A binder at this site had to cover exposed nonpolar side chains while accommodating the acidic and basic residues scattered among them, where burying a charge without a partner is costly. The target was a multidrug transporter from Thermoplasmata, or possibly one domain of it, and the binder was a helical minibinder of 90 residues.

Target sequence: MKNRENMSAEDLRKESDWALFRERRQEWIGKYYTRLLTECAEDLYGPGTPSERFWNLEKHIREKKRILWRLDEFSRTTMHRVITDMLELNVITFADLEGFSDLFTECVKDALDMRKSIPD

Starting binder sequence: MSELVKEALGIAVDVVYNMADASPKSKQIEGAKEFHKVLKKMSDEELDELDELLEELSDEVESSDPSHRQLRLIGEMKYILKDVKNKRKQ

Predicted complex (target, then binder):
Amino acid sequence: MKNRENMSAEDLRKESDWALFRERRQEWIGKYYTRLLTECAEDLYGPGTPSERFWNLEKHIREKKRILWRLDEFSRTTMHRVITDMLELNVITFADLEGFSDLFTECVKDALDMRKSIPD
Amino acid sequence: MSELVKEALGIAVDVVYNMADASPKSKQIEGAKEFHKVLKKMSDEELDELDELLEELSDEVESSDPSHRQLRLIGEMKYILKDVKNKRKQ
């Protein structure tokens, strides 16, 4: 790893973006868990027989756990995808990216555009 | 390694290493679409093999002082693969 004396301007911007992600990540993941708990409560107390509600809740948790595993990745190389996932899931907005470098923000916008272009 | 796995991996390498900083966004999107098209032809076993190979590629990219655009593109190639695999489970 380069020390600070040998870091390019791009390296410094990448480290700044990473520091912001580390600082904000837990709050953002917390928002997603709060939404999941609300959805789980709707399964638990909603319509259906007790058996239907139990198995719908179990399925809901199992399916969302896969998303949580992706959002929980914590490295410099997965940061772009994690943030793009959070935007696509509406956990955060571009306002939440205030302070990130312009290049990083453009890369995230480009990733979302690419996802919209891929057919199902 | 099957021909489809080789083709898909080759597209991912091309997108990440040859297009990220040297091609317009439209070319990168074309590359991603070609990648997806090849994935749709692959068996579940081929997709699992590619998943391992993309993790290896991702590790190589991480160790090579990657640009933001390379990081974005390797992330999106992995996303497309995971999305194809997930939709087959539904």
């Amino acid at each position: 790893m380069k020390n600070r004396e040998n870091m390019s301007a791009e390296d410094l911007r990448k480290e700044s973006d990473w520091a912001l992600f580390r600082e904000r990540r837990q709050e953002w993941i917390g928002k997603y868990y709060t939404r999941l708990l609300t959805e789980c409560a709707e399964d638990l107390y909603g319509p259906g027989t007790p058996s239907e509600r139990f198995w719908n809740l179990e399925k809901h948790i199992r399916e969302k756990k896969r998303i949580l595993w992706r959002l929980d990745e914590f490295s410099r190389t997965t940061m772009h995808r994690v943030i793009t996932d959070m935007l696509e899931l509406n956990v955060i907005t571009f306002a939440d990216l205030e302070g990130f470098s312009d290049l990083f923000t453009e890369c995230v916008k480009d990733a979302l555009d690419m996802r919209k272009s891929i057919p199902d | 390694m099957s021909e489809l796995v080789k083709e898909a991996l080759g597209i991912a390498v091309d997108v990440v290493y040859n297009m990220a900083d040297a091609s317009p966004k439209s070319k990168q999107i074309e590359g991603a679409k070609e990648f997806h098209k090849v994935l749709k032809k692959m068996s579940d076993e081929e997709l699992d093999e590619l998943d391992e190979l993309l993790e290896e590629l991702s590790d190589e990219v991480e160790s090579s002082d990657p640009s933001h655009r390379q990081l974005r593109l390797i992330g999106e190639m992995k996303y497309i693969l995971k999305d194809v695999k997930n939709k087959r489970k539904q």

Every structure was computed, and every statement about binding was inferred from those models rather than measured.

In the starting model, binder helix 2 lay along the target from Asp110 to Pro119. Helix 4 ran from target His80 and Phe104 toward Arg115 and Asp120, and the loop before it approached target Lys14. Each round introduced substitutions into the parent, the best design up to that point, which was replaced only when a variant outperformed it.

Round 1 combined Ile29→Val in helix 2 with Tyr79→Leu in helix 4, and underperformed the parent by a wide margin in silico. Ile29 had rested against target Met114, while Tyr79 had hydrogen-bonded to target Glu88 and lain against Arg115. Both replacements were shorter, and leucine lacked the hydroxyl, but the variant could not be placed reliably on the target, and neither substitution could be blamed alone.

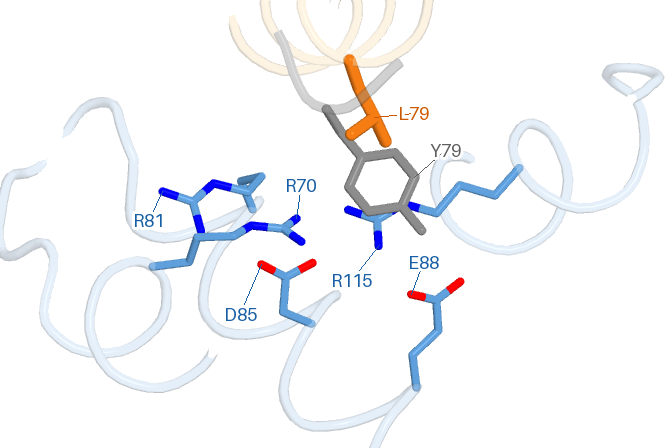
Binder Tyr79→Leu is shown with the old side chain in gray, the new one in orange, and target residues including Glu88 and Arg115 in blue. Dashes in these pictures mark polar contacts in a single prediction; the description keeps to bonds found in a majority of the models.

In round 2, His36→Asn in helix 2 performed about as well as the parent and was not kept. Asparagine stayed against target Ile118 and exchanged packing with Pro119 for a hydrogen bond to its backbone, while binder Lys40 bonded to the backbone of target Asp120. The polar gains may have offset the lost packing.

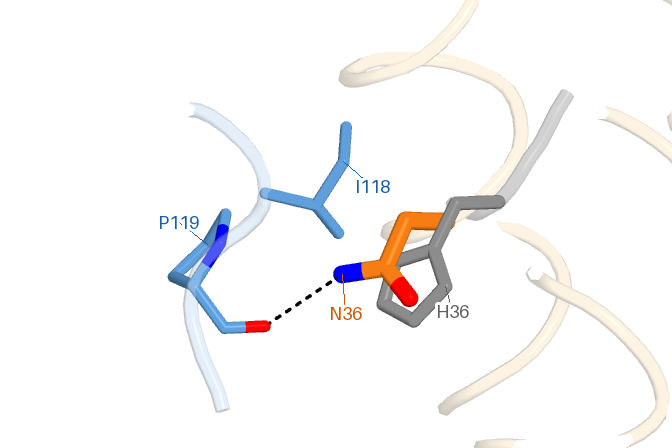
Binder His36→Asn is shown beside target Ile118 and Pro119.

Leu71→Ile and Glu76→Asn, both in helix 4, severely underperformed in round 3. Leu71 had covered target Thr77 and His80, and Glu76 had reached across target Ala111 and Met114 to form a salt bridge with Arg115. The variant gave no dependable model of the complex, leaving the effects of altered branching, length and charge unresolved.

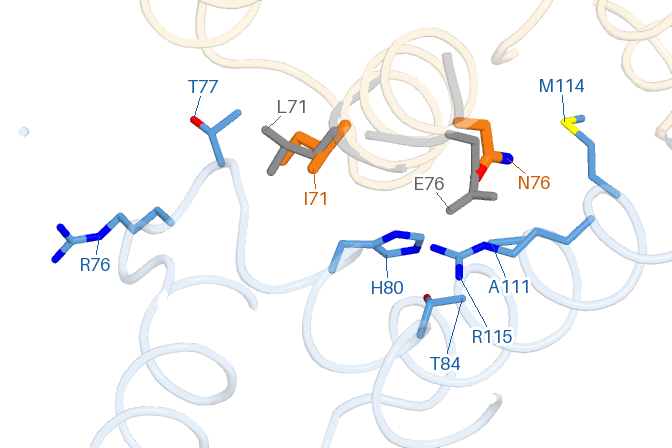
Binder Leu71→Ile and Glu76→Asn are shown with target Thr77, His80, Met114 and Arg115.

Round 4 introduced Gln28→His in helix 2 and Arg72→Phe in helix 4, which together outperformed the parent in silico and were carried forward. Arg72 had lain over target Cys107, Asp110 and Ala111, whereas phenylalanine settled among His80, Phe104, Cys107 and Val108, a largely nonpolar patch suited to an uncharged ring. Binder Arg69 gained a salt bridge with target Asp110, although binder Leu73 drew away from target Met114. Position 28 only grazed Met114 in either form, so Phe72 was the likelier contributor, though it was not introduced alone.

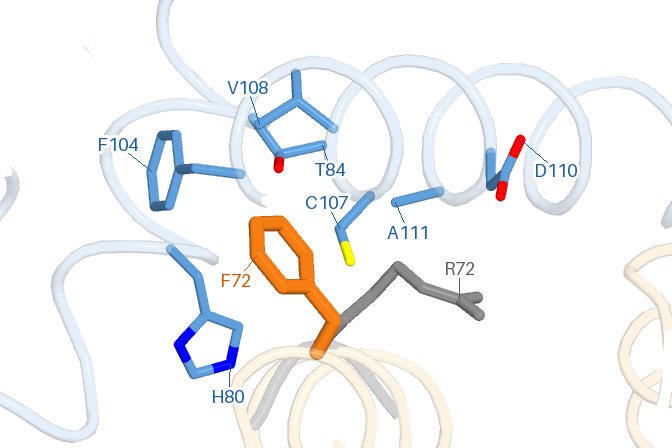
Binder Arg72→Phe is shown among target His80, Phe104, Cys107, Val108 and Asp110.

With Asp65→Asn in the loop and His68→Ile in helix 4, round 5 outperformed the parent and replaced it. Asp65 had formed salt bridges with target Lys2 and Lys14 but sat near the like charge of Asp11; asparagine made only marginal contact. Ile68 gave up histidine's contacts with target Asp17 and Phe104, packed against Glu10, Lys14, Leu103 and Cys107, and made a backbone hydrogen bond with Glu10. Better nonpolar packing, relief of repulsion, or both could have accounted for the gain.

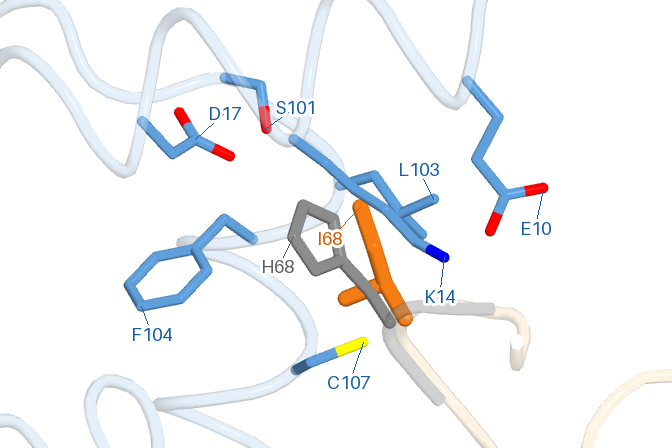
Binder His68→Ile is shown with target Glu10, Lys14, Asp17, Leu103 and Cys107.

His28→Tyr, the sole substitution in round 6, underperformed in silico. Where histidine had scarcely reached target Met114, tyrosine packed against it and hydrogen-bonded to Asp110. These apparently favorable contacts did not explain the decline.

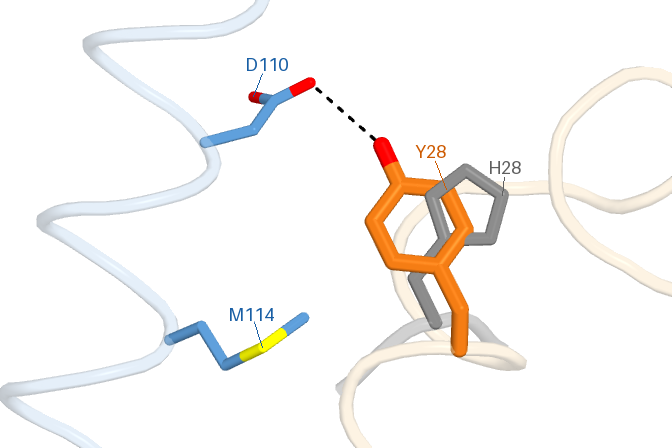
Binder His28→Tyr is shown beside target Asp110 and Met114.

Round 7 paired the reversion Ile68→His with Asn86→Glu, late in helix 4, and underperformed the parent. Histidine recovered its hydrogen bond to target Asp17 and its contact with Phe104, but lost packing against Glu10 and Cys107. Glu86 merely brushed target Arg66. The contacts suggested that position 68 was better served by a nonpolar side chain, although this pair could not establish that.

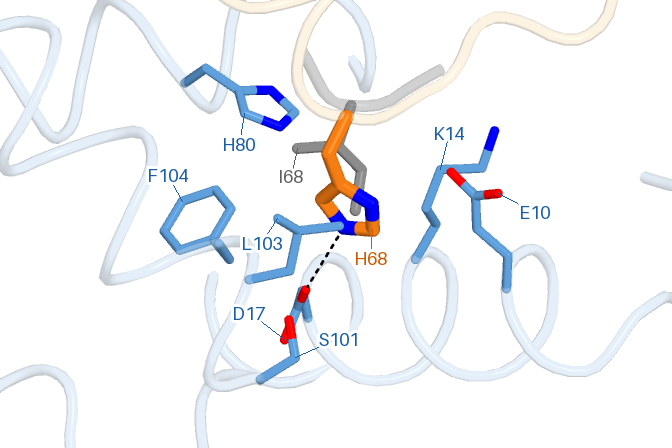
Binder Ile68→His is shown with target Glu10, Lys14, Asp17 and Phe104.

In round 8, Asn65→Asp and Phe72→Met came out roughly level with the parent, which was retained. Methionine left the patch that the ring had occupied and lay against target Ala111, while Asp65 only skimmed target Lys14. The backbone hydrogen bonds of binder Pro66 and Ile68 disappeared, but Ile68 gained packing with target Phe104, and Leu71 with target Thr77. A flexible methionine and repacking by its neighbors may have compensated for the ring.

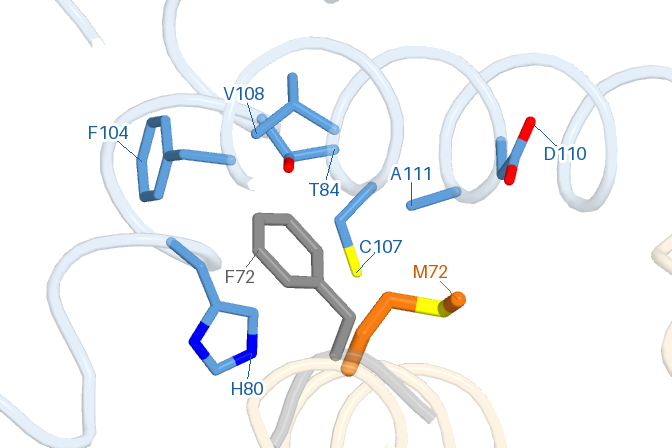
Binder Phe72→Met is shown among target His80, Phe104, Val108 and Ala111.

Ala32→Glu in helix 2, combined with Ile68→Leu, underperformed in round 9. Glu32 still touched target Met114, but now placed a charge against that nonpolar side chain. Leu68 packed with target Leu103, Phe104 and Cys107 and lost isoleucine's contacts with Glu10 and Lys14. Either the added charge or the altered shape could have been responsible.

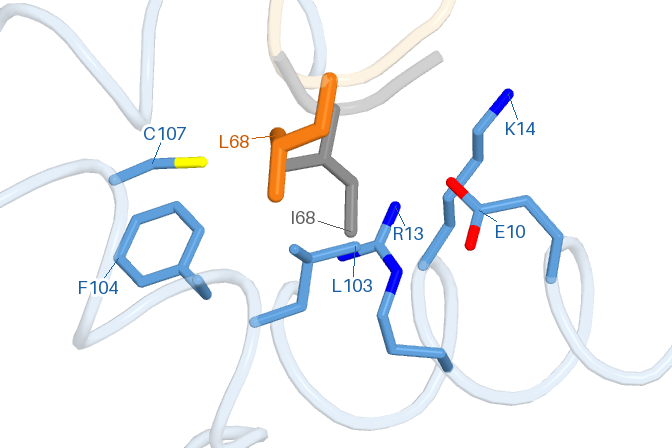
Binder Ile68→Leu is shown with target Glu10, Lys14, Leu103 and Phe104.

Round 10 tested Lys25→Glu in helix 2 with Glu76→Leu, and the variant underperformed in silico. Lys25 had formed salt bridges with target Asp110 and Asp113, so glutamate put a negative charge beside those same carboxylates. Leu76 kept contact with target Met114 but lost Ala111 and the salt bridge to Arg115. Repulsion at position 25 was a plausible cause, though it could not be separated from the losses at 76.

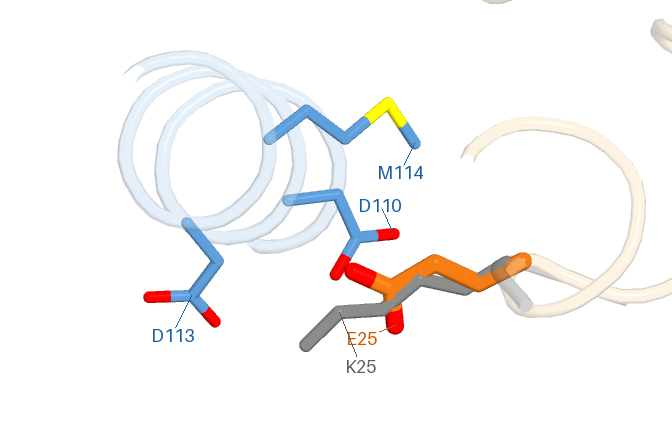
Binder Lys25→Glu is shown beside target Asp110, Asp113 and Met114.

Made alone in round 11, Asn86→Glu roughly matched the parent and was not adopted. Asparagine had had no consistent partner, and glutamate formed a salt bridge with target Arg66, perhaps too exposed to water to add much. This neutral result pointed to His68 as the likelier liability in round 7.

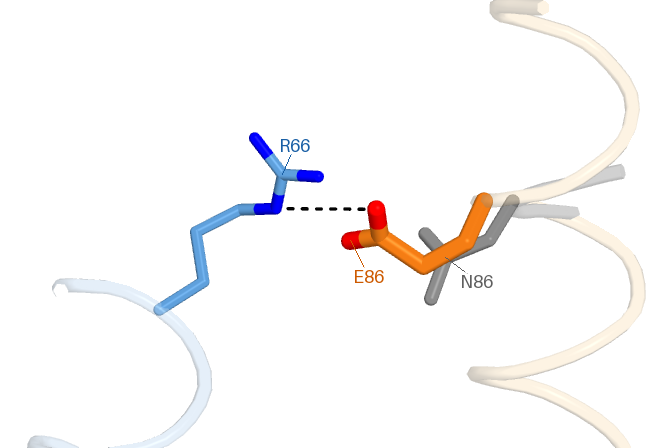
Binder Asn86→Glu is shown beside target Arg66.

Leu71→Phe made little difference in round 12, and the parent stood. The ring preserved the backbone hydrogen bond with target His80 and added packing against Thr77 and His80. The position evidently had room for a larger nonpolar group, without any predicted gain in binding.

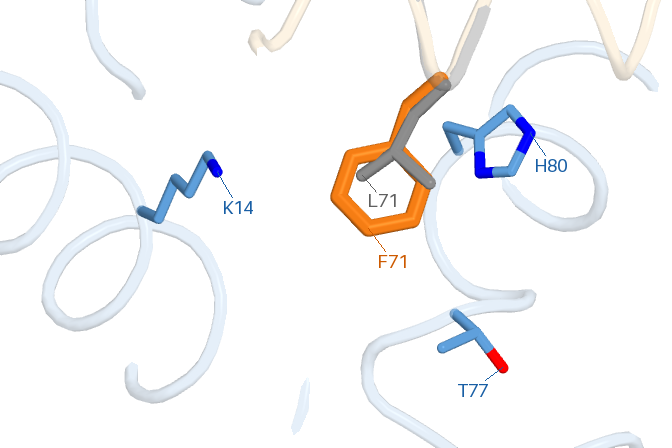
Binder Leu71→Phe is shown with target Lys14, Thr77 and His80.

In round 13, Ser67→Tyr in the loop and Leu73→Lys in helix 4 underperformed the parent. Tyrosine packed against target Glu10, which serine had hardly reached, while Lys73 lost leucine's glancing contact with target Met114. Farther away, binder Lys25 lost its salt bridge to target Asp110. Replacing a leucine that made little target contact may have disturbed packing within the binder.

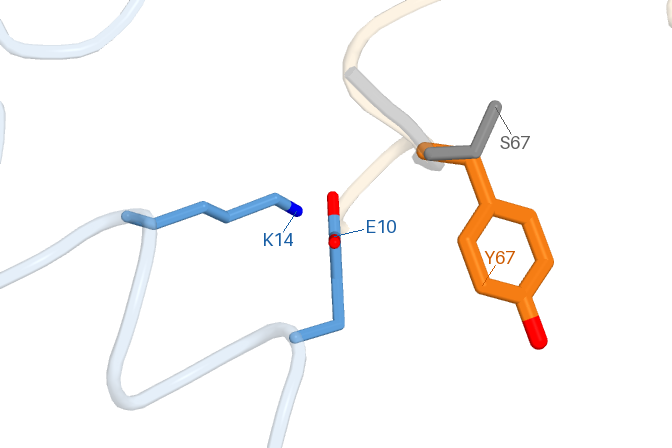
Binder Ser67→Tyr is shown beside target Glu10 and Lys14.

The round 14 variant carried Ala32→Val and Phe72→Leu and underperformed heavily in silico. Position 32 shifted from target Met114 to Ile118. Leu72 touched target Cys107, Ala111 and Met114 but no longer reached His80, Phe104 or Val108, and binder Ile68 lost its backbone bond with target Glu10. Extra bulk at 32 and a poorer fit at 72 may both have unsettled the interface.

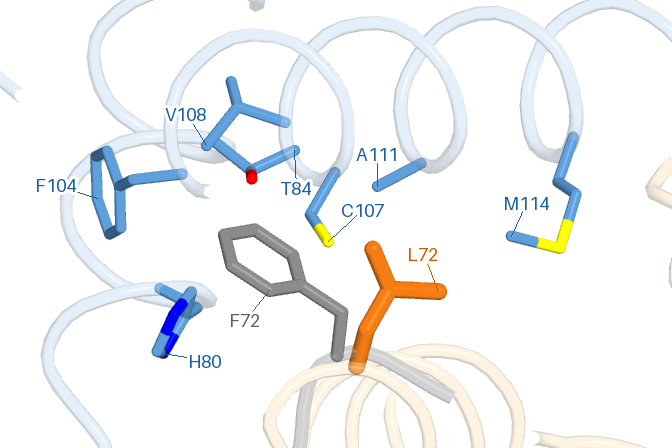
Binder Phe72→Leu is shown among target His80, Phe104, Cys107, Ala111 and Met114.

Round 15 combined Ser67→Tyr with Leu73→Ser and underperformed the parent. Tyr67 again lay against target Glu10, and Ser73 had no lasting partner. Binder Ile29 lost its packing with target Met114, as did Ile68 with target Lys14 and Cys107. Because rounds 13 and 15 both added the tyrosine and removed the leucine, they did not distinguish the two effects.

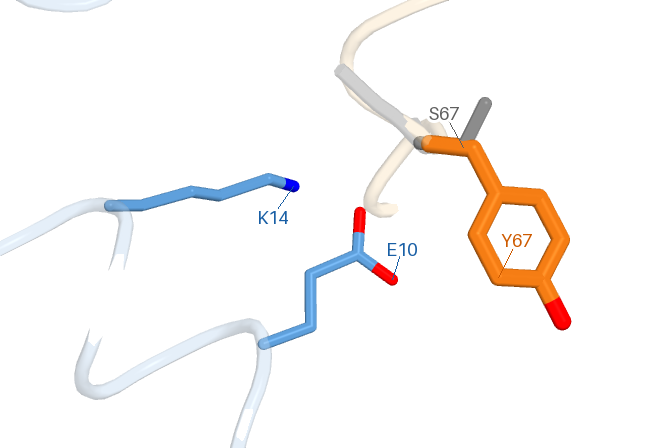
Binder Ser67→Tyr is shown with target Glu10 and Lys14.

Lys33→Arg in helix 2 and Glu76→Asp performed on a par with the parent in round 16 and were not carried forward. Arg33 exchanged packing against target Ser117 for a hydrogen bond to its backbone. The shorter Asp76 retained target Met114 but lost Ala111 and Arg115. The salt bridge to Arg115 thus appeared dispensable, unless the arginine's new bond made up for it.

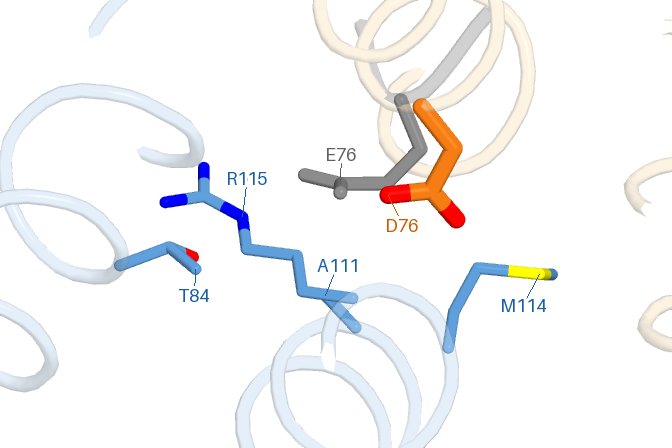
Binder Glu76→Asp is shown with target Ala111, Met114 and Arg115.

In round 17, Glu62→Ala in helix 3 outperformed the parent in silico and was kept. Alanine touched target Thr77, as glutamate had. Binder Leu71 now packed against target Thr77 and His80 in place of its backbone hydrogen bond, while Ile68 lost contact with target Cys107. Removing a carboxylate that had no salt-bridge partner may have lowered the cost of burying this surface.

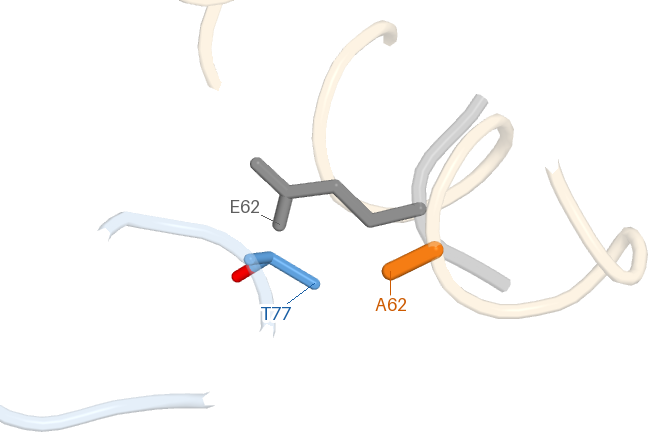
Binder Glu62→Ala is shown beside target Thr77.

Round 18 brought together Ala32→Pro and Asn65→Asp, and greatly underperformed the new parent. Pro32 remained against target Met114, but binder Lys25 lost its salt bridge to target Asp110. Asp65 replaced a hydrogen bond to target Lys14 with a salt bridge, at the price of approaching Asp11. Since aspartate had been tolerated in round 8, distortion of helix 2 by proline, which lacks a backbone amide hydrogen, was the more plausible cause, though unproven.

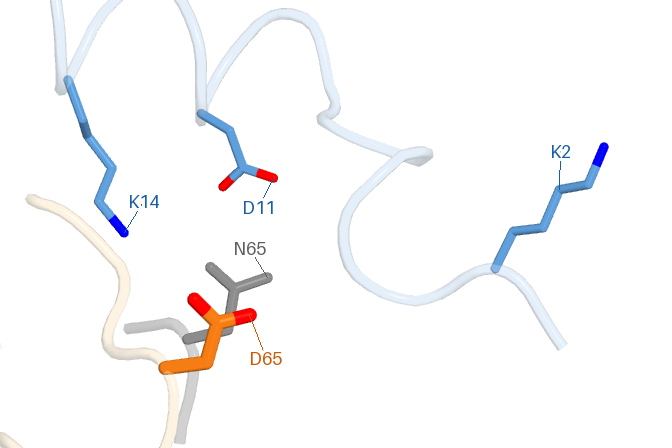
Binder Asn65→Asp is shown with target Lys2, Asp11 and Lys14.

Phe72→Ile, made alone in round 19, underperformed in silico. Isoleucine kept target His80 and Cys107 but lost Phe104 and Val108, and binder Asn65 lost its hydrogen bond to target Lys14. Additional packing by binder Ile68 and Arg69 did not make up the difference. A short, branched side chain seemed unable either to span the patch as phenylalanine did or to adapt as methionine may have done.

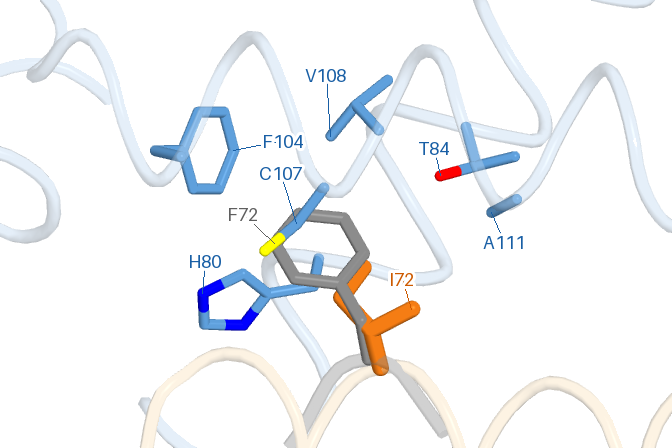
Binder Phe72→Ile is shown among target His80, Phe104, Cys107 and Val108.

The best design overall came from round 17. It carried Gln28→His, Glu62→Ala, Asp65→Asn, His68→Ile and Arg72→Phe, far outperformed the starting binder in silico, and had a confidently predicted interface.

Final binder sequence: MSELVKEALGIAVDVVYNMADASPKSKHIEGAKEFHKVLKKMSDEELDELDELLEELSDEVASSNPSIRQLFLIGEMKYILKDVKNKRKQ

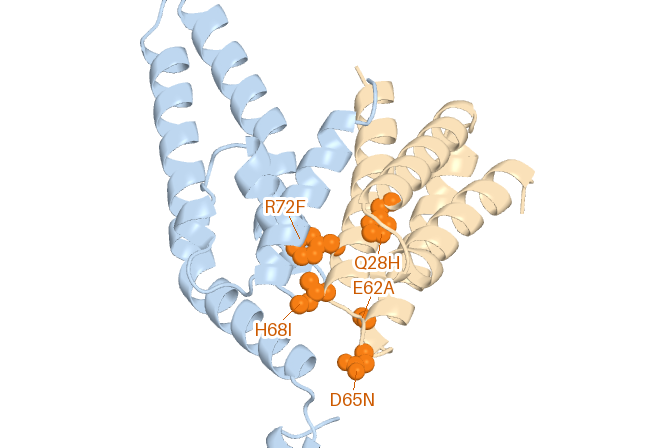
The whole final complex is shown with the target in pale blue, the binder in pale orange, and side chains that differ from the start as orange spheres.

Taken together, the predictions favored a nonpolar center on binder helix 4, with Phe72 spanning target His80, Phe104, Cys107 and Val108, and Ile68 against target Lys14 and Leu103. Methionine was tolerated at 72 in one pairing, and either leucine or phenylalanine served at 71. Nearby, alanine was preferred to glutamate at 62, whereas the case for a neutral residue at 65 was weaker. On helix 2, the favored designs kept Lys25 opposite target Asp110 and Asp113, with Ile29 and a small Ala32 against target Met114. They also retained Leu73, an acidic residue at 76, and Tyr79 facing target Glu88, although all of these retained positions were tested only in pairs.

Among single substitutions, the predictions argued against isoleucine at 72 and tyrosine at 28. Less directly, they disfavored a negative charge at 25, larger residues or proline at 32, tyrosine at 67, and histidine or leucine at 68. Extra hydrogen bonds or salt bridges at the rim brought no predicted gain in binding; the models instead favored well-fitted nonpolar side chains at the center and the removal of unpaired charge beside them.